The target is a MaoC-like domain-containing protein from Blastochloris.

Target sequence: MTSTADSLQPSWPEAASPKPLWPHPGDRFEKTFTFSAAEISDFATRCGDTNPLHHDADYAANSRFRGLIACGPHTSAVFIALIANWFARDWEIIGQEFQVRFDQAVRVDTPVRMAWTVAEIDTNSAGTRAKLVVTGAAVDPAGRPVLTGRASVVLWAKAG

Starting nanobody, numbered sequentially along the chain: QVKLEESGGGSVQTGGSLRLTCAASGRIHSIFNMGWFRQAPGKEREFVSGIIMVVDTPGYADSVKGRFTISRDNAKNTVDLQMNSLKPEDTAIYYCAATTWLSSSDDPEFYQYWGQGTQVTVSS

Co-folded model of the target and the binder:
Amino acid sequence: MTSTADSLQPSWPEAASPKPLWPHPGDRFEKTFTFSAAEISDFATRCGDTNPLHHDADYAANSRFRGLIACGPHTSAVFIALIANWFARDWEIIGQEFQVRFDQAVRVDTPVRMAWTVAEIDTNSAGTRAKLVVTGAAVDPAGRPVLTGRASVVLWAKAG
Amino acid sequence: QVKLEESGGGSVQTGGSLRLTCAASGRIHSIFNMGWFRQAPGKEREFVSGIIMVVDTPGYADSVKGRFTISRDNAKNTVDLQMNSLKPEDTAIYYCAATTWLSSSDDPEFYQYWGQGTQVTVSS
Repeated sequence: MTSTADSLQPSWPEAASPKPLWPHPGDRFEKTFTFSAAEISDFATRCGDTNPLHHDADYAANSRFRGLIACGPHTSAVFIALIANWFARDWEIIGQEFQVRFDQAVRVDTPVRMAWTVAEIDTNSAGTRAKLVVTGAAVDPAGRPVLTGRASVVLWAKAG
Repeated sequence: QVKLEESGGGSVQTGGSLRLTCAASGRIHSIFNMGWFRQAPGKEREFVSGIIMVVDTPGYADSVKGRFTISRDNAKNTVDLQMNSLKPEDTAIYYCAATTWLSSSDDPEFYQYWGQGTQVTVSS
């Protein structure tokens, strides 16, 4: 029993095949995020971004967006962090490259469903690390993309 | 290296239905967008419907909304286009298309892989 929140989860019984050491192409994960006015303003402040679309509700309400929007660095950081948080459960992880498109503004208090899938995996000859390419998108409640992205990461087995 | 093969085209009368299927093979997990385009004689190839694979969310051209439904079957690696309430103006060659590029465009220039096309003919 190696899990901290044990339930008879990953092991066992049934399994027609063992759990693989590395992720597989097609593995997919997702999480929904909502960006509050306070979070949007706090993040933009930490970035030194003074654009009133991130801070001033009255100004933003009179803009074409009809409300506050999250800055691009904020939404992209949350999008990238989902990758890290997912794989860090089972592996050591470090990011290499990230590419993002900002397809539409991310509006305050609007749920955004962010998802990633493993597109490629390449293990070294020694089997001690894997390089992954993941592709992803984030969509609004109407299903329209607000972010699209591609990333590469490297995984190692956890120590201990 | 993605290969696409369409099936399901044919002839129907106005108001009829057809189901197109596109089977993908090769590096299918690298596909970012997949969808359907069509080309009527003398016209440019135009977007019909598409799906962003990772979020499994469909998109439709205005001319087909409410009549066409795109869906996918992960187990079979297929993307289907159910076409209902067909009209003569839906007559065209329908092409399955896919791209591994990071793009959400409905412009055919952003698609790398194409099927051979399947004819759909809707008679009065």

All structures and binding effects here are computed predictions, not experimental measurements.

What do p.Ile52Val and p.Val54Ala do to the starting nanobody, the initial baseline? In its CDR2, Ile52 rests on target Pro145, while Val54 makes a backbone hydrogen bond to target Arg28 and nestles against Ala115, Trp116, Thr117, Gly136 and Ala137.

Prediction: The mutant ranks worse and has no reliable pose. Both side chains shrink, which may leave nonpolar surface uncovered.

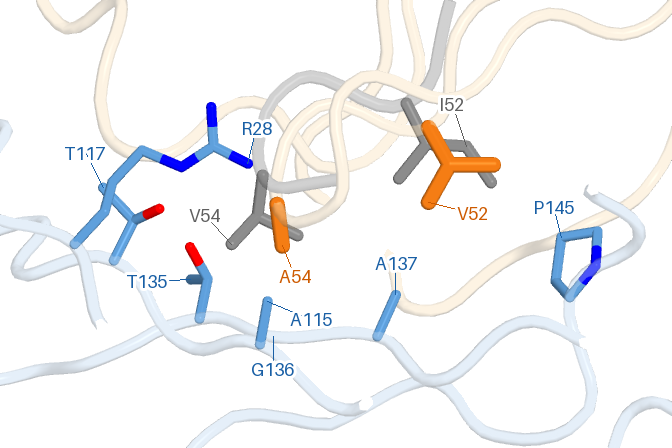
Substitutions p.Ile52Val and p.Val54Ala near target Ala115, Thr117 and Pro145, with old side chains gray, new ones orange and target residues blue. Here and below, any dashes link polar atoms that lie close in one sampled model; a bond that most other predictions lack is treated as absent in the text.

How does p.His29Ile with p.Val55His fare? His29, in CDR1, touches target Pro25, Gly26 and Ala119. Val55, in CDR2, lies against target Ala137 and Val139 and bonds through its backbone to Arg113.

Prediction: This is a large predicted loss, with no dependable placement. A polar ring may suit the nonpolar patch poorly, though either substitution could be responsible.

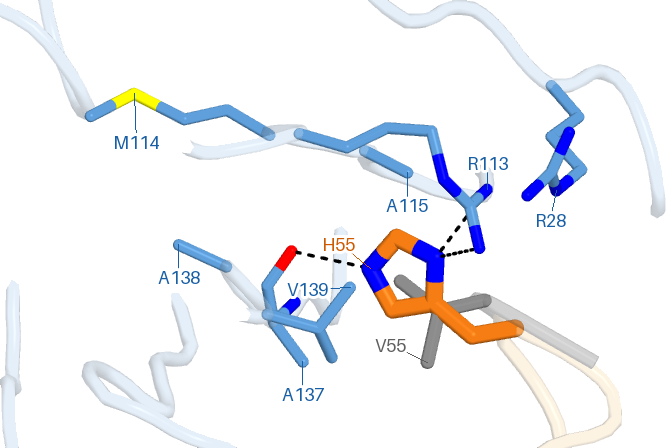
Substitution p.Val55His beside target Arg113, Ala137 and Val139.

What about p.Thr57Met with p.Leu102Lys? Thr57, in CDR2, hydrogen-bonds to target Arg113 and touches Gly143. Leu102, in CDR3, sits on target Gln99, Arg101 and Gly149.

Prediction: The mutant is a much poorer predicted binder, and its position is uncertain. Lysine would bring positive charge near target Arg101, and methionine cannot replace threonine's hydroxyl.

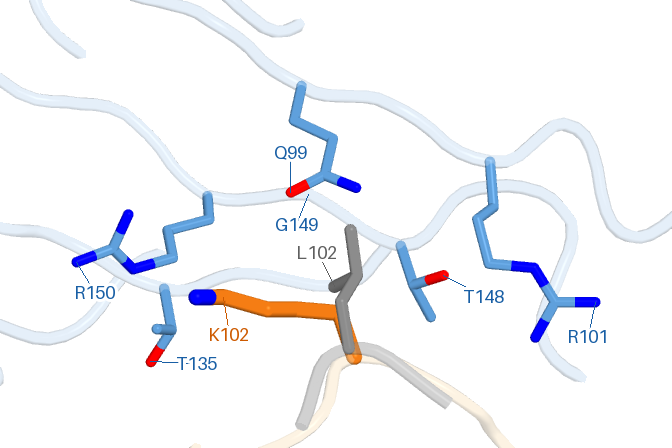
Substitution p.Leu102Lys, overlaid on the baseline pose near target Gln99 and Arg101.

What follows from p.Phe32Ser with p.Val55Phe? Phe32, in CDR1, covers target Thr135 and Thr148, and Val55 meets target Arg113, Ala137 and Val139.

Prediction: The pair ranks far worse, without a convincing pose. Removing one ring may leave a gap, while adding the other may cause crowding.

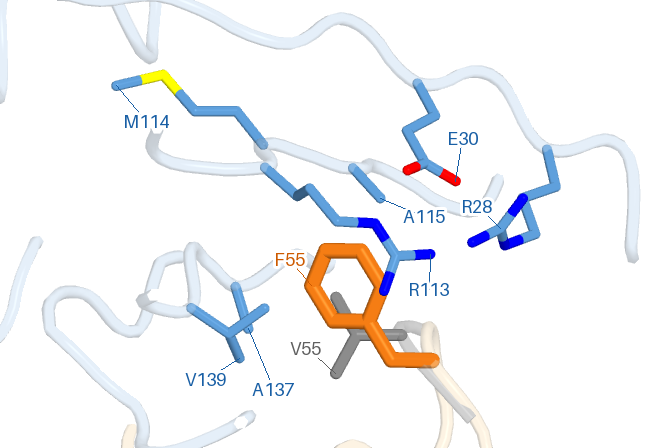
Substitution p.Val55Phe near target Arg113, Ala137 and Val139.

And if p.Val55Phe comes with p.Phe32Glu, replacing the ring on target Thr135 and Thr148 with an acid?

Prediction: Again the predicted loss is large and the pose unresolved. Both mutants share Phe55, so neither shows what losing Phe32 alone would cost.

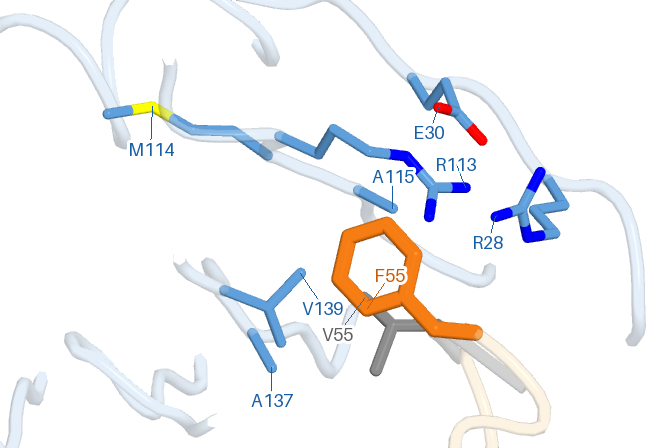
Substitution p.Val55Phe among target Arg28, Arg113 and Val139.

How do p.Ser104Leu and p.Asp107Glu compare with the baseline? In CDR3, Ser104 hydrogen-bonds to target Asp103, and Asp107 has no lasting contact.

Prediction: This mutant is a better predicted binder and becomes the baseline. Leu104 lies against target Asp103, Pro145 and Thr148, while Glu107 makes no persistent contact. Binder Ser30 gains a hydrogen bond to the backbone of target Ala119, and binder Thr57 stops packing against target Gly143. Leucine's wider coverage plausibly outweighs the lost serine bond, although it is not tested alone.

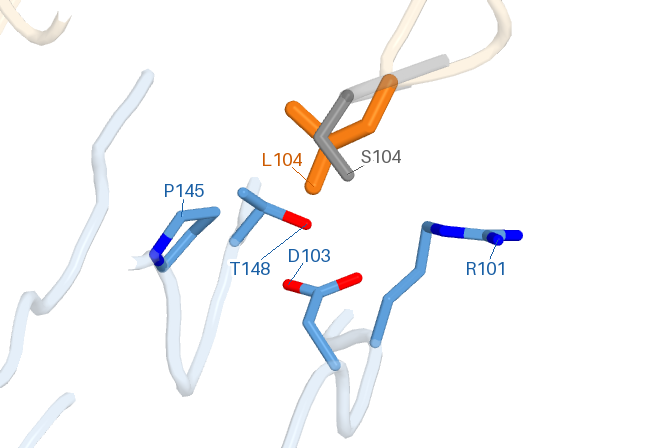
Substitution p.Ser104Leu beside target Asp103, Pro145 and Thr148.

What happens with p.Ser30Arg and p.Leu102Arg? Ser30, in CDR1, bonds to the backbone of target Ala119, and Leu102 contacts target Gln99, Arg101, Thr148 and Gly149.

Prediction: A large predicted loss results, with no trustworthy pose. As with lysine, positive charge at binder position 102 may be repelled by target Arg101, but the loss of Ser30 could also matter.

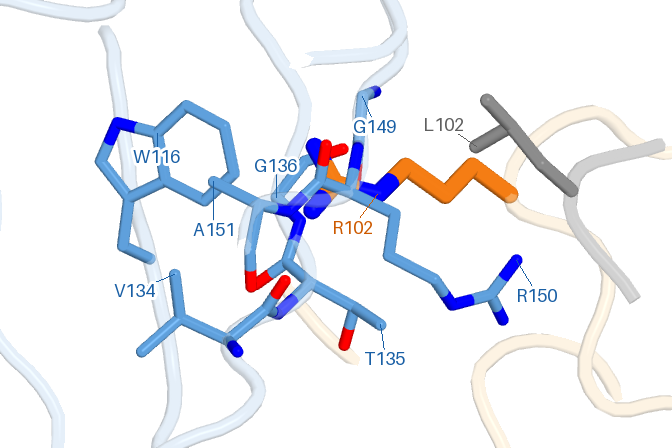
Substitution p.Leu102Arg, overlaid on the baseline pose near target Thr135, Gly149 and Arg150.

What does p.Val54His do alone? Val54 occupies the target patch formed by Ala115, Trp116, Thr117, Gly136 and Ala137.

Prediction: It ranks far worse, and the nanobody cannot be placed reliably. This patch probably suits a compact nonpolar side chain better than a polar ring.

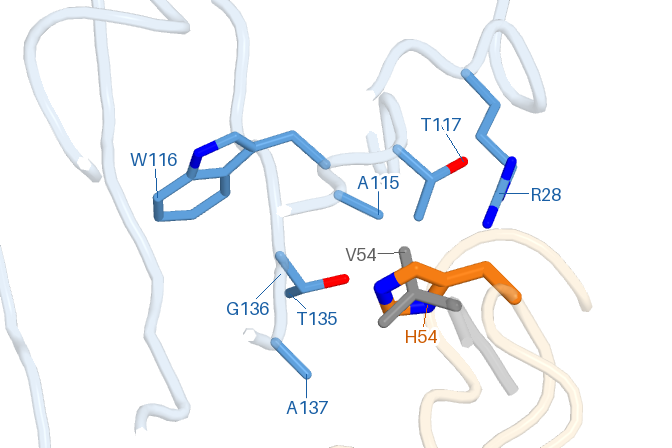
Substitution p.Val54His, overlaid on the baseline pose near target Ala115, Thr117 and Ala137.

How does CDR1 respond to p.Arg27Asn with p.Phe32His? Arg27 leans on target Glu120 and forms a salt bridge with it, while Phe32 touches target Thr148.

Prediction: The mutant is a far poorer predicted binder with no settled pose. Asparagine gives up the charge pairing and histidine makes the ring more polar, so both may contribute.

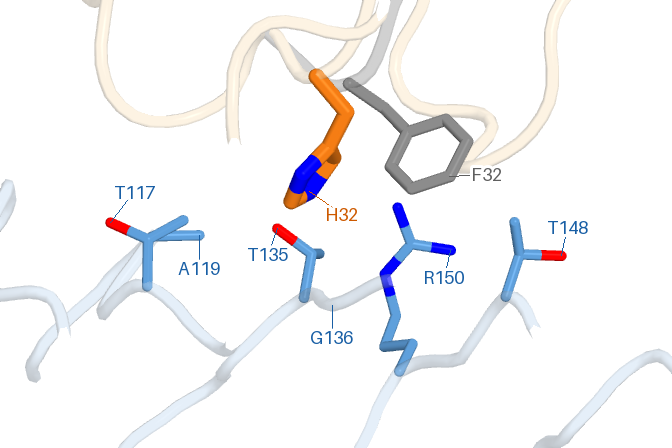
Substitution p.Phe32His, overlaid on the baseline pose near target Thr135 and Thr148.

What comes of p.Thr57Ala with p.Ser105Pro? Thr57 now hydrogen-bonds to the backbone of target Gly143, and Ser105, in CDR3, has no consistent contact.

Prediction: The pair gives a predicted gain and is carried forward. Ala57 only grazes target Val139 and Gly143, and Pro105 forms no stable contact. Elsewhere in the binder, Glu107 gains a salt bridge with target Arg101, Phe32 reaches target Gly136, and Leu104 leaves target Thr148. Proline may steady the loop, but the substituted residues' own contacts do not explain the gain.

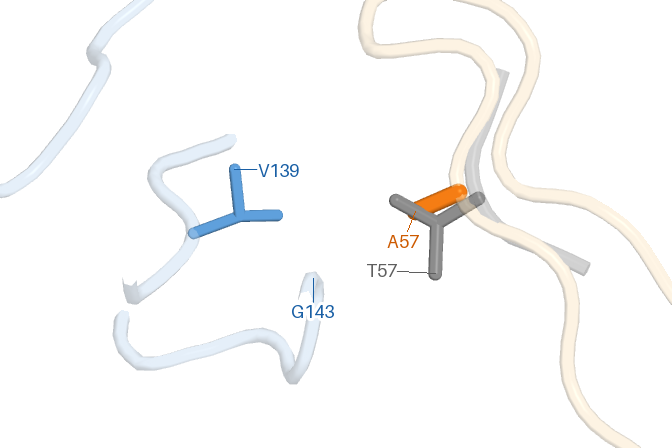
Substitution p.Thr57Ala beside target Val139 and Gly143.

Where does p.Leu104Tyr rank, given that Leu104 rests on target Asp103 and Pro145?

Prediction: It ranks far worse. Tyr104 touches target Arg101 and Asp103 and hydrogen-bonds to the latter, but misses Pro145, and binder Phe32 loses target Gly136. The ring may fit less well than leucine despite the added bond.

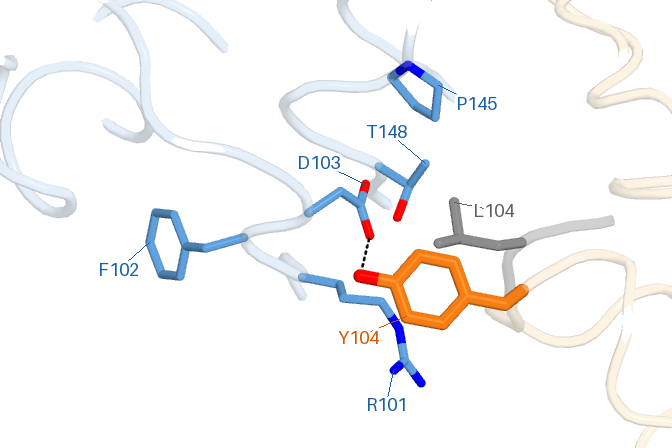
Substitution p.Leu104Tyr near target Arg101, Asp103 and Pro145.

What if p.Leu104Tyr is joined by p.Ser103Lys? Ser103, in CDR3, only brushes target Arg101 and Thr148.

Prediction: The predicted loss is large here too. Tyr104 keeps leucine's contacts with target Asp103 and Pro145, but Lys103 puts positive charge near target Arg101. Binder Glu107 loses its salt bridge, and binder Phe32 again leaves target Gly136. Repulsion is plausible, yet Tyr104 is already costly alone.

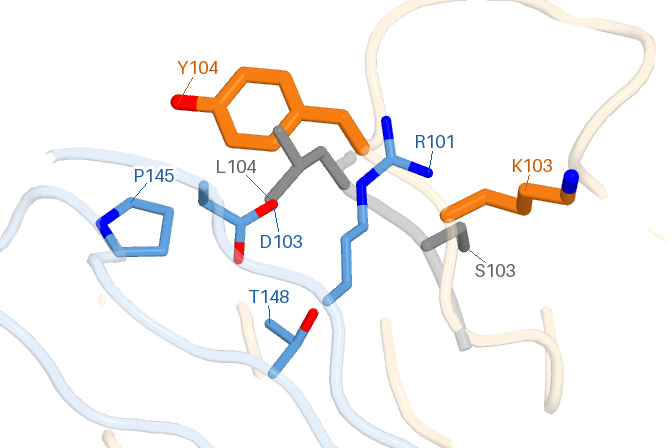
Substitutions p.Ser103Lys and p.Leu104Tyr near target Arg101, Asp103 and Pro145.

How does p.Ser103Tyr fare in place of that light contact with target Arg101 and Thr148?

Prediction: This is a much poorer predicted binder. Tyr103 lies against target Arg101, but binder Ser30 loses its bond to target Ala119, and binder Phe32 trades target Gly136 and Thr148 for Arg150. Bulk here seems to shift CDR1 out of place.

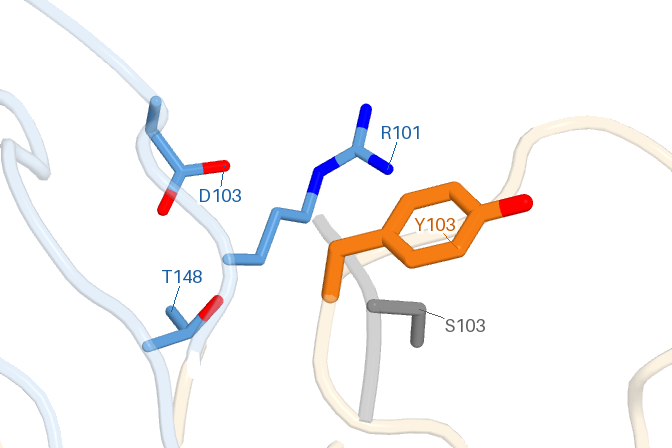
Substitution p.Ser103Tyr near target Arg101, Asp103 and Thr148.

What is the effect of p.Val55Thr with p.Glu107Asp? Val55 covers target Ala137 and Val139, and Glu107 pairs with target Arg101.

Prediction: The mutant ranks far worse and lacks a credible pose. Threonine adds a hydroxyl to a nonpolar contact, and the shorter aspartate may not reach the arginine. Their effects cannot be separated.

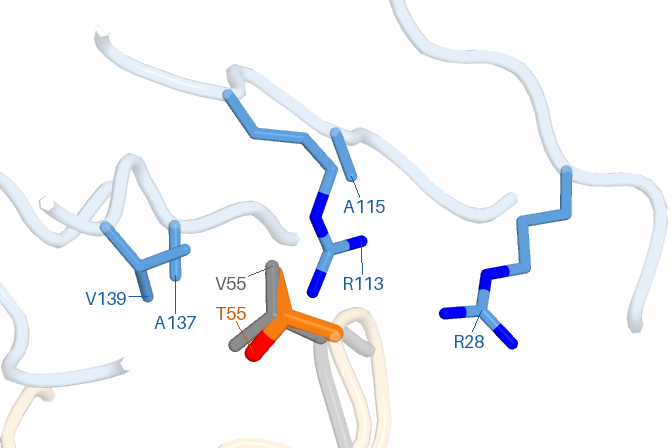
Substitution p.Val55Thr beside target Arg113, Ala137 and Val139.

What does p.Leu102Ile change? Leu102 currently meets target Gln99, Thr148 and Gly149.

Prediction: It brings a predicted gain and becomes the baseline. Ile102 keeps those contacts and adds target Arg101 and Arg150. Branching nearer the backbone probably fits this surface more closely while keeping the side chain uncharged.

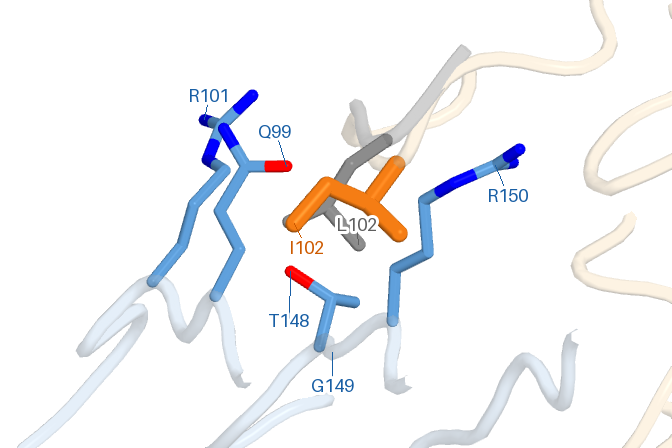
Substitution p.Leu102Ile among target Gln99, Arg101, Thr148, Gly149 and Arg150.

How do p.Ser30Ala and p.Val54Phe fare together? Ser30 bonds to the backbone of target Ala119, and Val54 fills the patch around target Ala115 and Ala137.

Prediction: The mutant is a poorer predicted binder. Ala30 loses the hydrogen bond and only skims target Ala119 and Glu120. Phe54 keeps the backbone bond to target Arg28 and touches Thr117, Thr135, Gly136 and Ala137, but leaves Ala115 and Trp116. Binder Ala57 picks up target Pro145. A ring can apparently fit at position 54, though its altered seating or the missing hydroxyl may explain the loss.

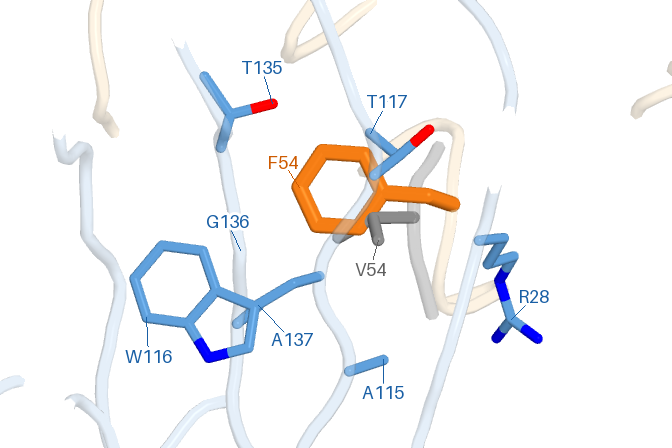
Substitution p.Val54Phe near target Ala115, Thr117, Thr135 and Ala137.

Which design ranks best overall? It carries p.Thr57Ala, p.Leu102Ile, p.Ser104Leu, p.Ser105Pro and p.Asp107Glu, and is a far better predicted binder than the start, with a confidently modelled interface.

Final sequence: QVKLEESGGGSVQTGGSLRLTCAASGRIHSIFNMGWFRQAPGKEREFVSGIIMVVDAPGYADSVKGRFTISRDNAKNTVDLQMNSLKPEDTAIYYCAATTWISLPDEPEFYQYWGQGTQVTVSS

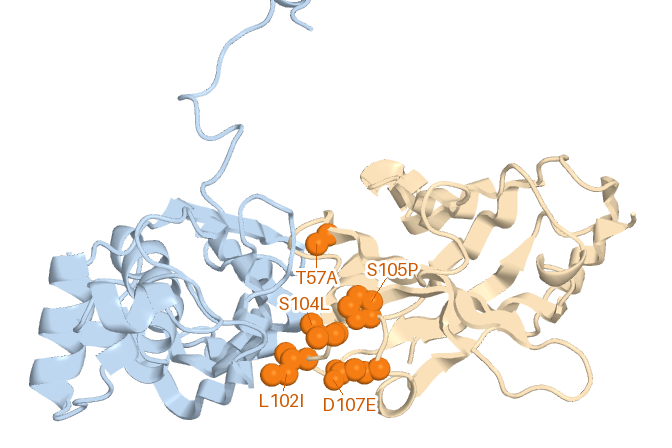
The final complex, with the target pale blue, the binder pale orange and side chains that differ from the start as orange spheres.

What does this target want from a binder? The predictions favor medium-sized nonpolar side chains across its strands and adjoining loops. In CDR2, that means Ile52 on target Pro145, and Val54 and Val55 around target Ala137, with backbone bonds to target Arg28 and Arg113. In CDR3, it means Ile102 beside target Arg101 and Gly149, and Leu104 on target Asp103 and Pro145. CDR1 supplies rings, with Phe32 over target Thr135, Gly136 and Thr148, and His29 on target Pro25 and Gly26.

The favored polar links are binder Arg27 to target Glu120, binder Ser30 to the backbone of target Ala119, and binder Glu107 to target Arg101. The predictions argue against histidine at binder position 54 and tyrosine at 103 or 104. Less firmly, because the evidence comes from paired substitutions, they discourage replacing binder Phe32 or Val55, or placing positive charge near target Arg101.